The target was a Knr4/Smi1-like domain-containing protein from Alphaproteobacteria.

Target sequence: MTPEDRKSLLVDFNGNPPATPASLRLFEMTAGLALPQDYVDFLRYENGGEGFIGSAYLILWRVEELLELNRAYQVTDYAPGLLLFGSDGGGEAFAFDRRSDIAPVVLVPFVGMDLKLIRPLASTFTAFLEAMPRLSI

Starting nanobody, numbered sequentially along the chain: EVQLVESGGGLVQAGGSLGLSCSASGLTISSYSLGWYRQAPGKQREFVARIRDDGRLYYADTVKGRFTISRDNAKNTVYLQMNSLKPEDTAVYYCSSDYRGAFFYWGQGTLVTVSS

Here is the predicted structure of the unmutated complex.
Amino acid sequence: MTPEDRKSLLVDFNGNPPATPASLRLFEMTAGLALPQDYVDFLRYENGGEGFIGSAYLILWRVEELLELNRAYQVTDYAPGLLLFGSDGGGEAFAFDRRSDIAPVVLVPFVGMDLKLIRPLASTFTAFLEAMPRLSI
Amino acid sequence: EVQLVESGGGLVQAGGSLGLSCSASGLTISSYSLGWYRQAPGKQREFVARIRDDGRLYYADTVKGRFTISRDNAKNTVYLQMNSLKPEDTAVYYCSSDYRGAFFYWGQGTLVTVSS
């Protein structure tokens, strides 16, 4: 995704200030895992936020919130291998499915969270963002 | 226990207006973002409107200019004023609350039917 394409795609998305290199390193050290590089690039541009991508409403969490929220939702117990990173605001969470090395983006319900209820969304974070304007949600 | 209770739903003719209310208990809404979502039969729940705790407003394109979300923190209540209603606005309308984009609570919903 070019910077121009990213800017156009995010025109109605209210992003947070960029994540610092220190906060990204702190996440990876504390979690003991590496984030997908395209998601890191996005966080360095805007550290999550909320708004619209196309007509789709979404909330993307700040990197500093990820571990706390995944712990609070007990993801390790209910959907081991997922890392939640946001919400559609309608009861579904966006997650990386880290059971695969490519960590594709999936949708999973917050209530009744279970790996059997996963719906695939995209192979990468960039593909997930690019798909949002074309999704009827 | 957090409870959100919607009211004001009903049957209305196309072009008409309807005001929805959502009373909260078990939380103080001034610290929360509040929203309205709707679900038509056989469809996924969709976003309608949101008012953040900082006052920022969001509306789905399909309702912009017709719907207004507002809050009254003193009454612990959020509202959705719906004008120029269309048959495609027919749905169960759900009130929601969240803290910083997480920990969503939902009401049981109120049915709005718009007849042609």

All structures and effects on binding described here were computed rather than measured.

## Variant 1: R50Y and Y59G

The first variant combined R50Y and Y59G in CDR2. The binder's Arg50 had lain against target Glu50 and Tyr57, forming a salt bridge with the first and a hydrogen bond with the second, while its Tyr59 only grazed target Phe52. So edited, the nanobody was predicted to bind far less strongly than the starting design. No reliable pose emerged. Loss of the salt bridge was a plausible cause, although glycine may also have loosened the binder's backbone.

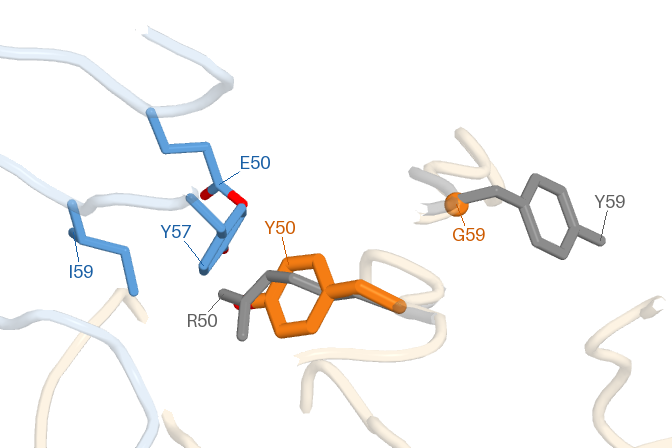
R50Y and Y59G laid onto the earlier design's pose, with old side chains in gray, new ones in orange, and target Glu50, Tyr57 and Ile59 in blue. Only one of the repeated predictions is pictured each time, with dashes for its possible hydrogen bonds; the description keeps to bonds found in a majority of the models.

## Variant 2: Y58K

Y58K replaced a CDR2 tyrosine that hydrogen-bonded to target Asn14 and covered the target's strand residues Glu50, Gly51 and Phe52. Once lysine was introduced, the nanobody became a much weaker predicted binder. It could not be placed with confidence, perhaps because a flexible, charged chain was no substitute for a flat ring.

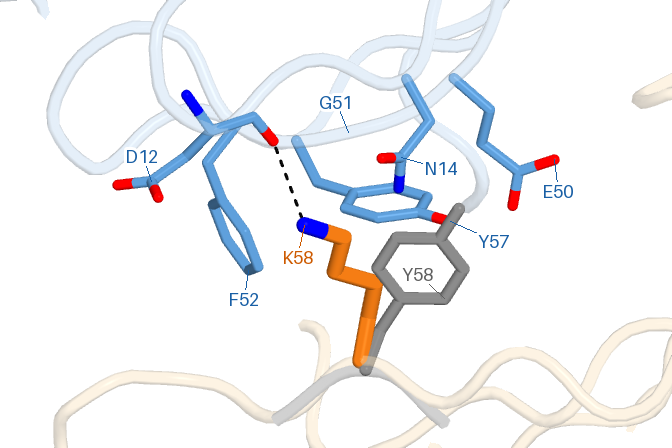
Y58K beside target Asn14, Glu50, Gly51 and Phe52.

## Variant 3: R50H and F103T

R50H removed the arginine paired with target Glu50. F103T removed a CDR3 ring that rested on the target's helical residues Leu69, Ala72 and Tyr73, at a position whose backbone hydrogen-bonded to Tyr73. With both edits, predicted engagement was severely impaired. The pose was uncertain, and either the lost charge pair or the lost hydrophobic surface could have been responsible.

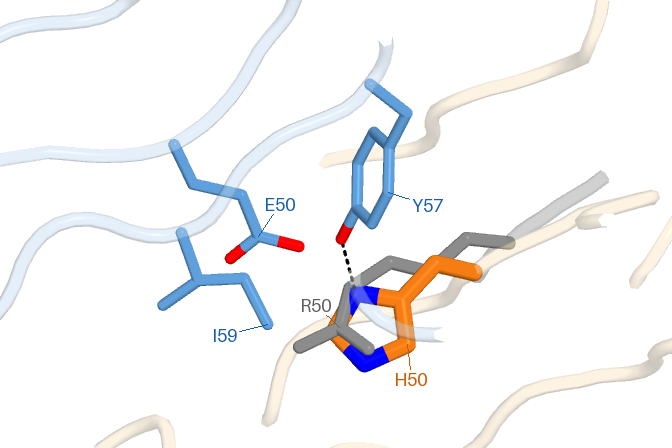
R50H near target Glu50, Tyr57 and Ile59.

## Variant 4: R50L and Y58S

R50L and Y58S altered two CDR2 residues that both touched target Glu50. Modelling suggested that the pair greatly loosened binding relative to the starting design. No dependable complex was obtained. Leucine cannot form a salt bridge and serine covers little surface, so both may have contributed.

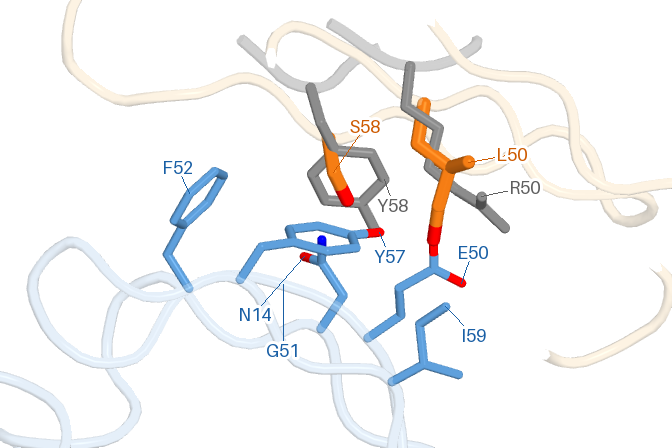
Y58S and R50L with target Asn14, Glu50, Phe52 and Tyr57.

## Variant 5: Y58N and F104W

Y58N removed the ring lying over target Glu50 to Phe52, while F104W enlarged a CDR3 residue that contacted target Ile59 and Gly89. The computed effect on binding was strongly unfavorable. Without a trustworthy pose the cause remained open: the result matched the other replacements of binder Tyr58, so tryptophan could not be blamed separately.

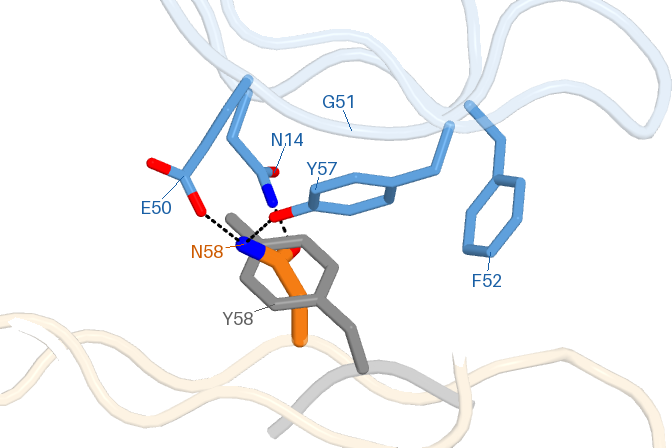
Y58N beside target Asn14, Glu50, Gly51 and Phe52.

## Variant 6: F103Y

F103Y added a hydroxyl to the CDR3 ring lying against target Leu69, Ala72 and Tyr73. The edited nanobody was predicted to bind more strongly and became the best design so far. Its Tyr103 kept the contacts with Leu69 and Ala72 and the backbone hydrogen bond to Tyr73, though it no longer packed against that residue. No new contact explained the gain, but a polar tip may have suited the edge of this helical patch.

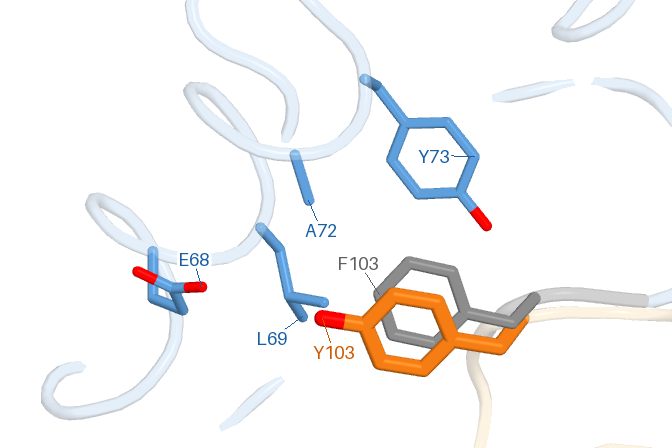
F103Y with target Glu68, Leu69, Ala72 and Tyr73.

## Variant 7: G101K

G101K, made on the F103Y design, replaced a CDR3 glycine whose backbone hydrogen-bonded to target Trp61. With lysine in place, the nanobody became a far weaker binder in the prediction. Its Lys101 formed a salt bridge with target Glu65 but sat near the positive target Arg62 and lost the bond to Trp61, while binder Tyr103 left target Leu69. Repulsion and a displaced loop probably outweighed the contacts gained.

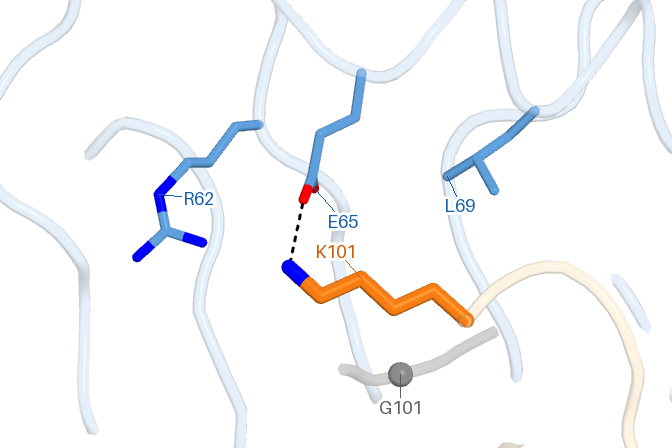
G101K near target Arg62, Glu65 and Leu69, with the old binder laid onto the new pose.

## Variant 8: Y103P and F104R

Y103P and F104R removed adjacent CDR3 rings, one resting on target Leu69 and Ala72, the other on target Ile59 and Gly89. When the binder took on both, its expected engagement was greatly impaired. Its Pro103 lay against target Gly91 and Phe110 instead, and its Arg104 scarcely reached target Tyr73. The loop had apparently shifted after losing its aromatic anchors.

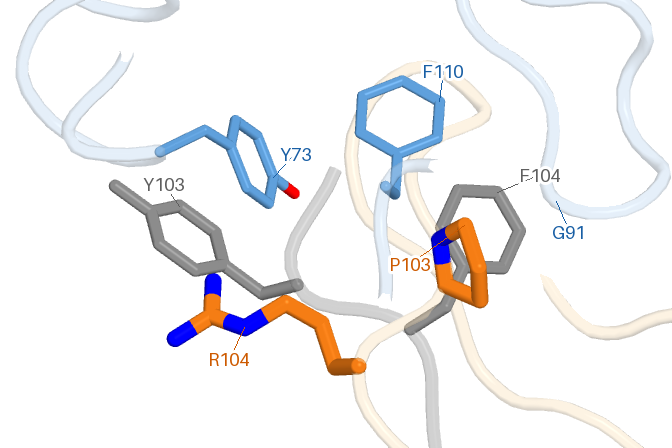
Y103P and F104R near target Tyr73, Gly91 and Phe110, with the old binder laid onto the new pose.

## Variant 9: Y103N

Y103N exchanged the ring on target Leu69 and Ala72 for a small amide. The modelled complex indicated much looser binding than for the best design so far. Binder Asn103 retained the backbone hydrogen bond to target Tyr73 but none of the packing, and neighboring Ala102 also lost target Leu69. Polarity without the ring therefore seemed insufficient here.

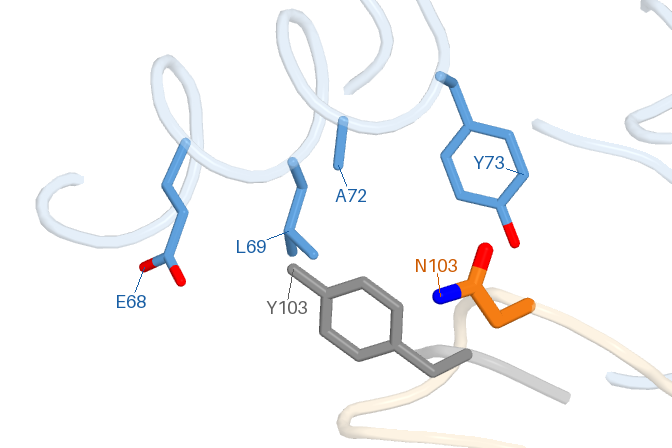
Y103N with target Glu68, Leu69, Ala72 and Tyr73.

## Variant 10: R100Y

R100Y replaced a CDR3 arginine that lay close to the like charge of target Arg62. The prediction for this edit was strongly unfavorable. No convincing pose was found, and the earlier contacts did not explain why removing an apparent repulsion should cost so much.

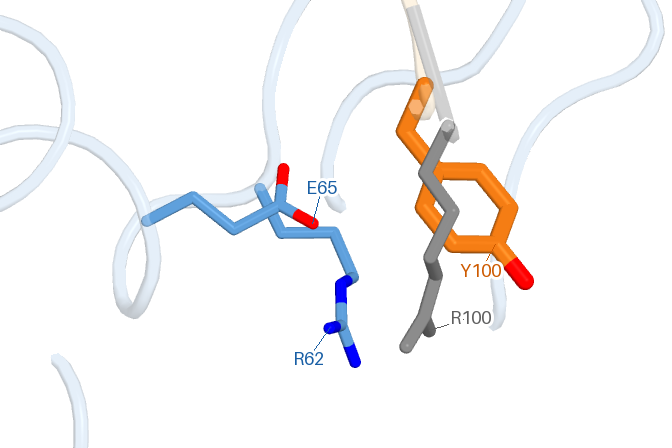
R100Y near target Arg62 and Glu65.

## Variant 11: R52N and G101K

R52N removed a CDR2 arginine that formed a salt bridge with target Glu50, and G101K again replaced the glycine bonded to target Trp61. Thus edited, the nanobody was predicted to bind more strongly, and both edits were carried forward with F103Y. Binder Lys101 now kept the backbone bond to Trp61, lay along target Ile59 and Glu50, and formed a salt bridge with the latter. Binder Asn52 and Tyr58 both hydrogen-bonded to that glutamate. Since G101K alone had fared badly, the shorter, neutral asparagine probably freed a place for lysine beside Glu50. R52N was never tried alone.

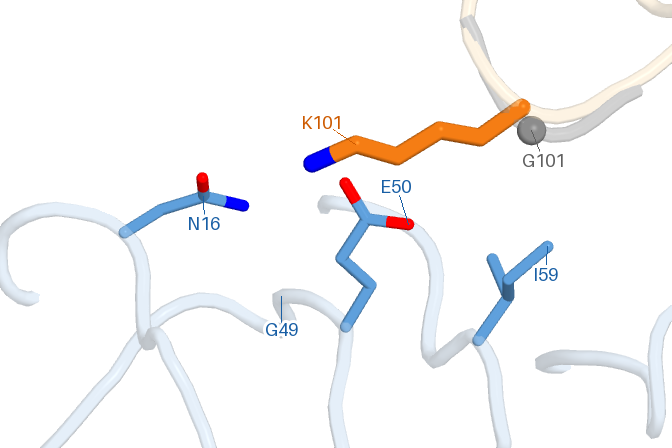
G101K with target Asn16, Gly49, Glu50 and Ile59.

## Variant 12: A102I

A102I enlarged a CDR3 alanine in contact with target Leu69. Once isoleucine was introduced, predicted binding became far weaker. The new residue still touched Leu69, but binder Tyr103 no longer did, and binder Tyr58 lost its hydrogen bond to target Glu50. The branched side chain may have crowded its neighbor away from the helix.

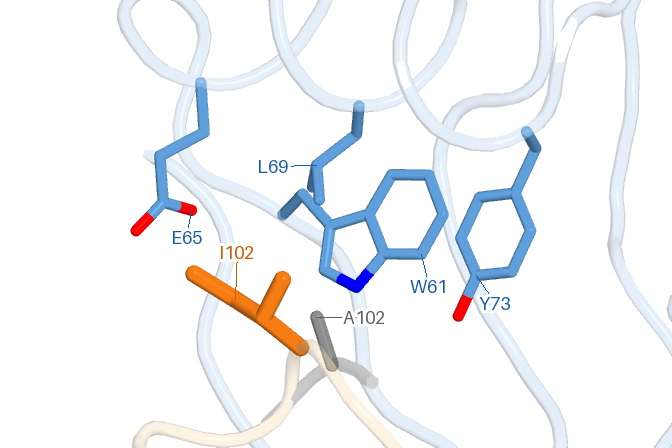
A102I among target Trp61, Glu65, Leu69 and Tyr73.

## Variant 13: R56F

R56F replaced a CDR2 arginine that by then only brushed target Asn14. With phenylalanine, modelled engagement was enhanced, and this became the best design so far. Binder Phe56 made equally little contact, but binder Tyr103 gained a hydrogen bond to target Glu68, and binder Phe104 gained contacts with target Ser87 and Phe110. The local contacts did not explain the benefit, which may have been indirect.

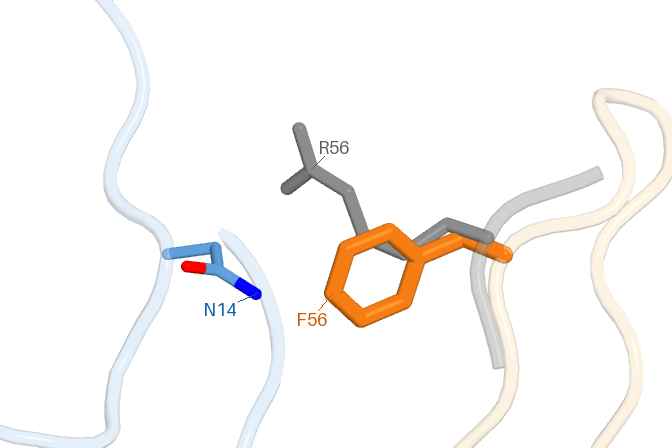
R56F beside target Asn14.

## Variant 14: F104G

F104G deleted the CDR3 ring seated among target Ile59, Ser87, Gly89 and Phe110. The model suggested that this greatly loosened binding. Binder Gly104 made no persistent contact, and binder Tyr103 lost its hold on target Glu68, Leu69 and Ala72. The phenylalanine thus appeared both to fill a hydrophobic site and to steady its neighbor.

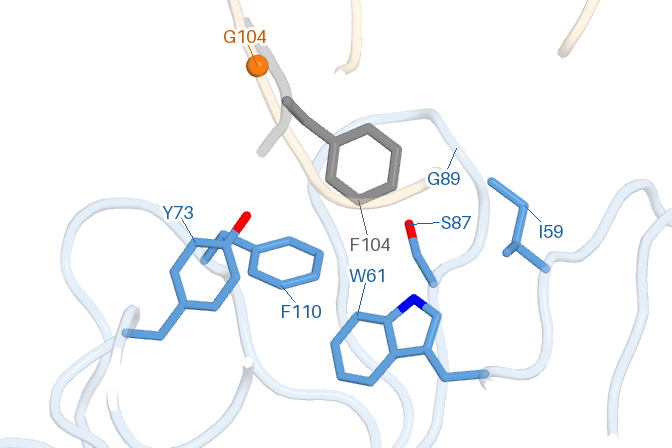
F104G with target Ile59, Ser87, Gly89 and Phe110.

## Variant 15: F56R and Y59D

F56R restored the original arginine and Y59D introduced an acid, at CDR2 positions that only skimmed target Asn14 and Phe52, respectively. The computed effect was unfavorable. Both new residues remained marginal, but binder Tyr103 lost its hydrogen bond to target Glu68, and binder Trp106 lost contact with target Val111. Undoing R56F could have accounted for the decline, leaving the role of Y59D unresolved.

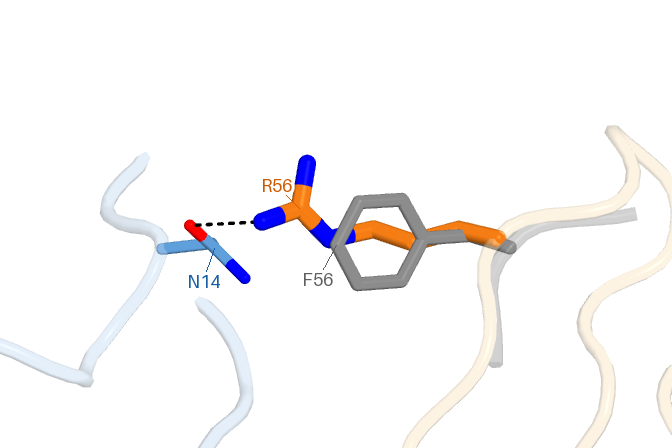
F56R beside target Asn14.

## The resulting design and its interface

The best design overall was variant 13, which carried R52N, R56F, G101K and F103Y. It had a confidently modelled interface and was predicted to bind far better than the starting nanobody.

Final sequence: EVQLVESGGGLVQAGGSLGLSCSASGLTISSYSLGWYRQAPGKQREFVARINDDGFLYYADTVKGRFTISRDNAKNTVYLQMNSLKPEDTAVYYCSSDYRKAYFYWGQGTLVTVSS

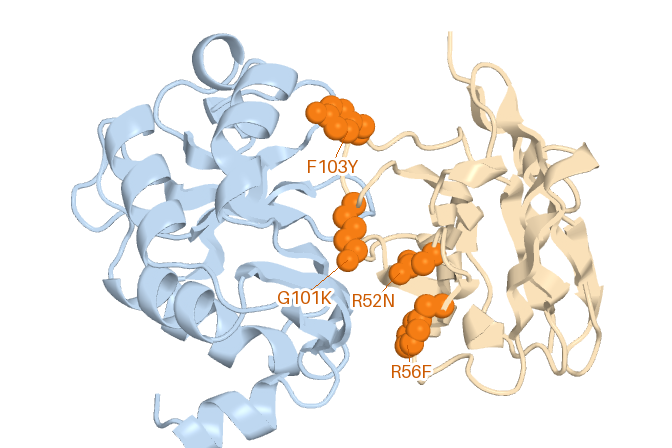
The whole final complex, with the target in pale blue, the binder in pale orange and side chains that differ from the start as orange spheres.

The predictions favored a binder that surrounded target Glu50 with complementary partners: salt bridges from Arg50 and Lys101, a hydrogen bond from Asn52, and the ring of Tyr58. In CDR3 they favored a small Ala102, a tyrosine at 103 against the target helix, and Phe104 between target Ile59 and Phe110. Phenylalanine was preferred to arginine at the binder's peripheral position 56. Unedited framework residues completed the interface, with Tyr37, Arg45 and Trp106 holding the target's glycine-rich loop around Gly89 and Gly90, and binder Phe47 resting on target Phe52 and Tyr57.

The predictions argued against removing the binder's rings at 58, 103 or 104, placing isoleucine at 102 or tyrosine at 100, and introducing Lys101 while Arg52 remained. They also favored keeping Arg50, although it was only ever replaced alongside another edit.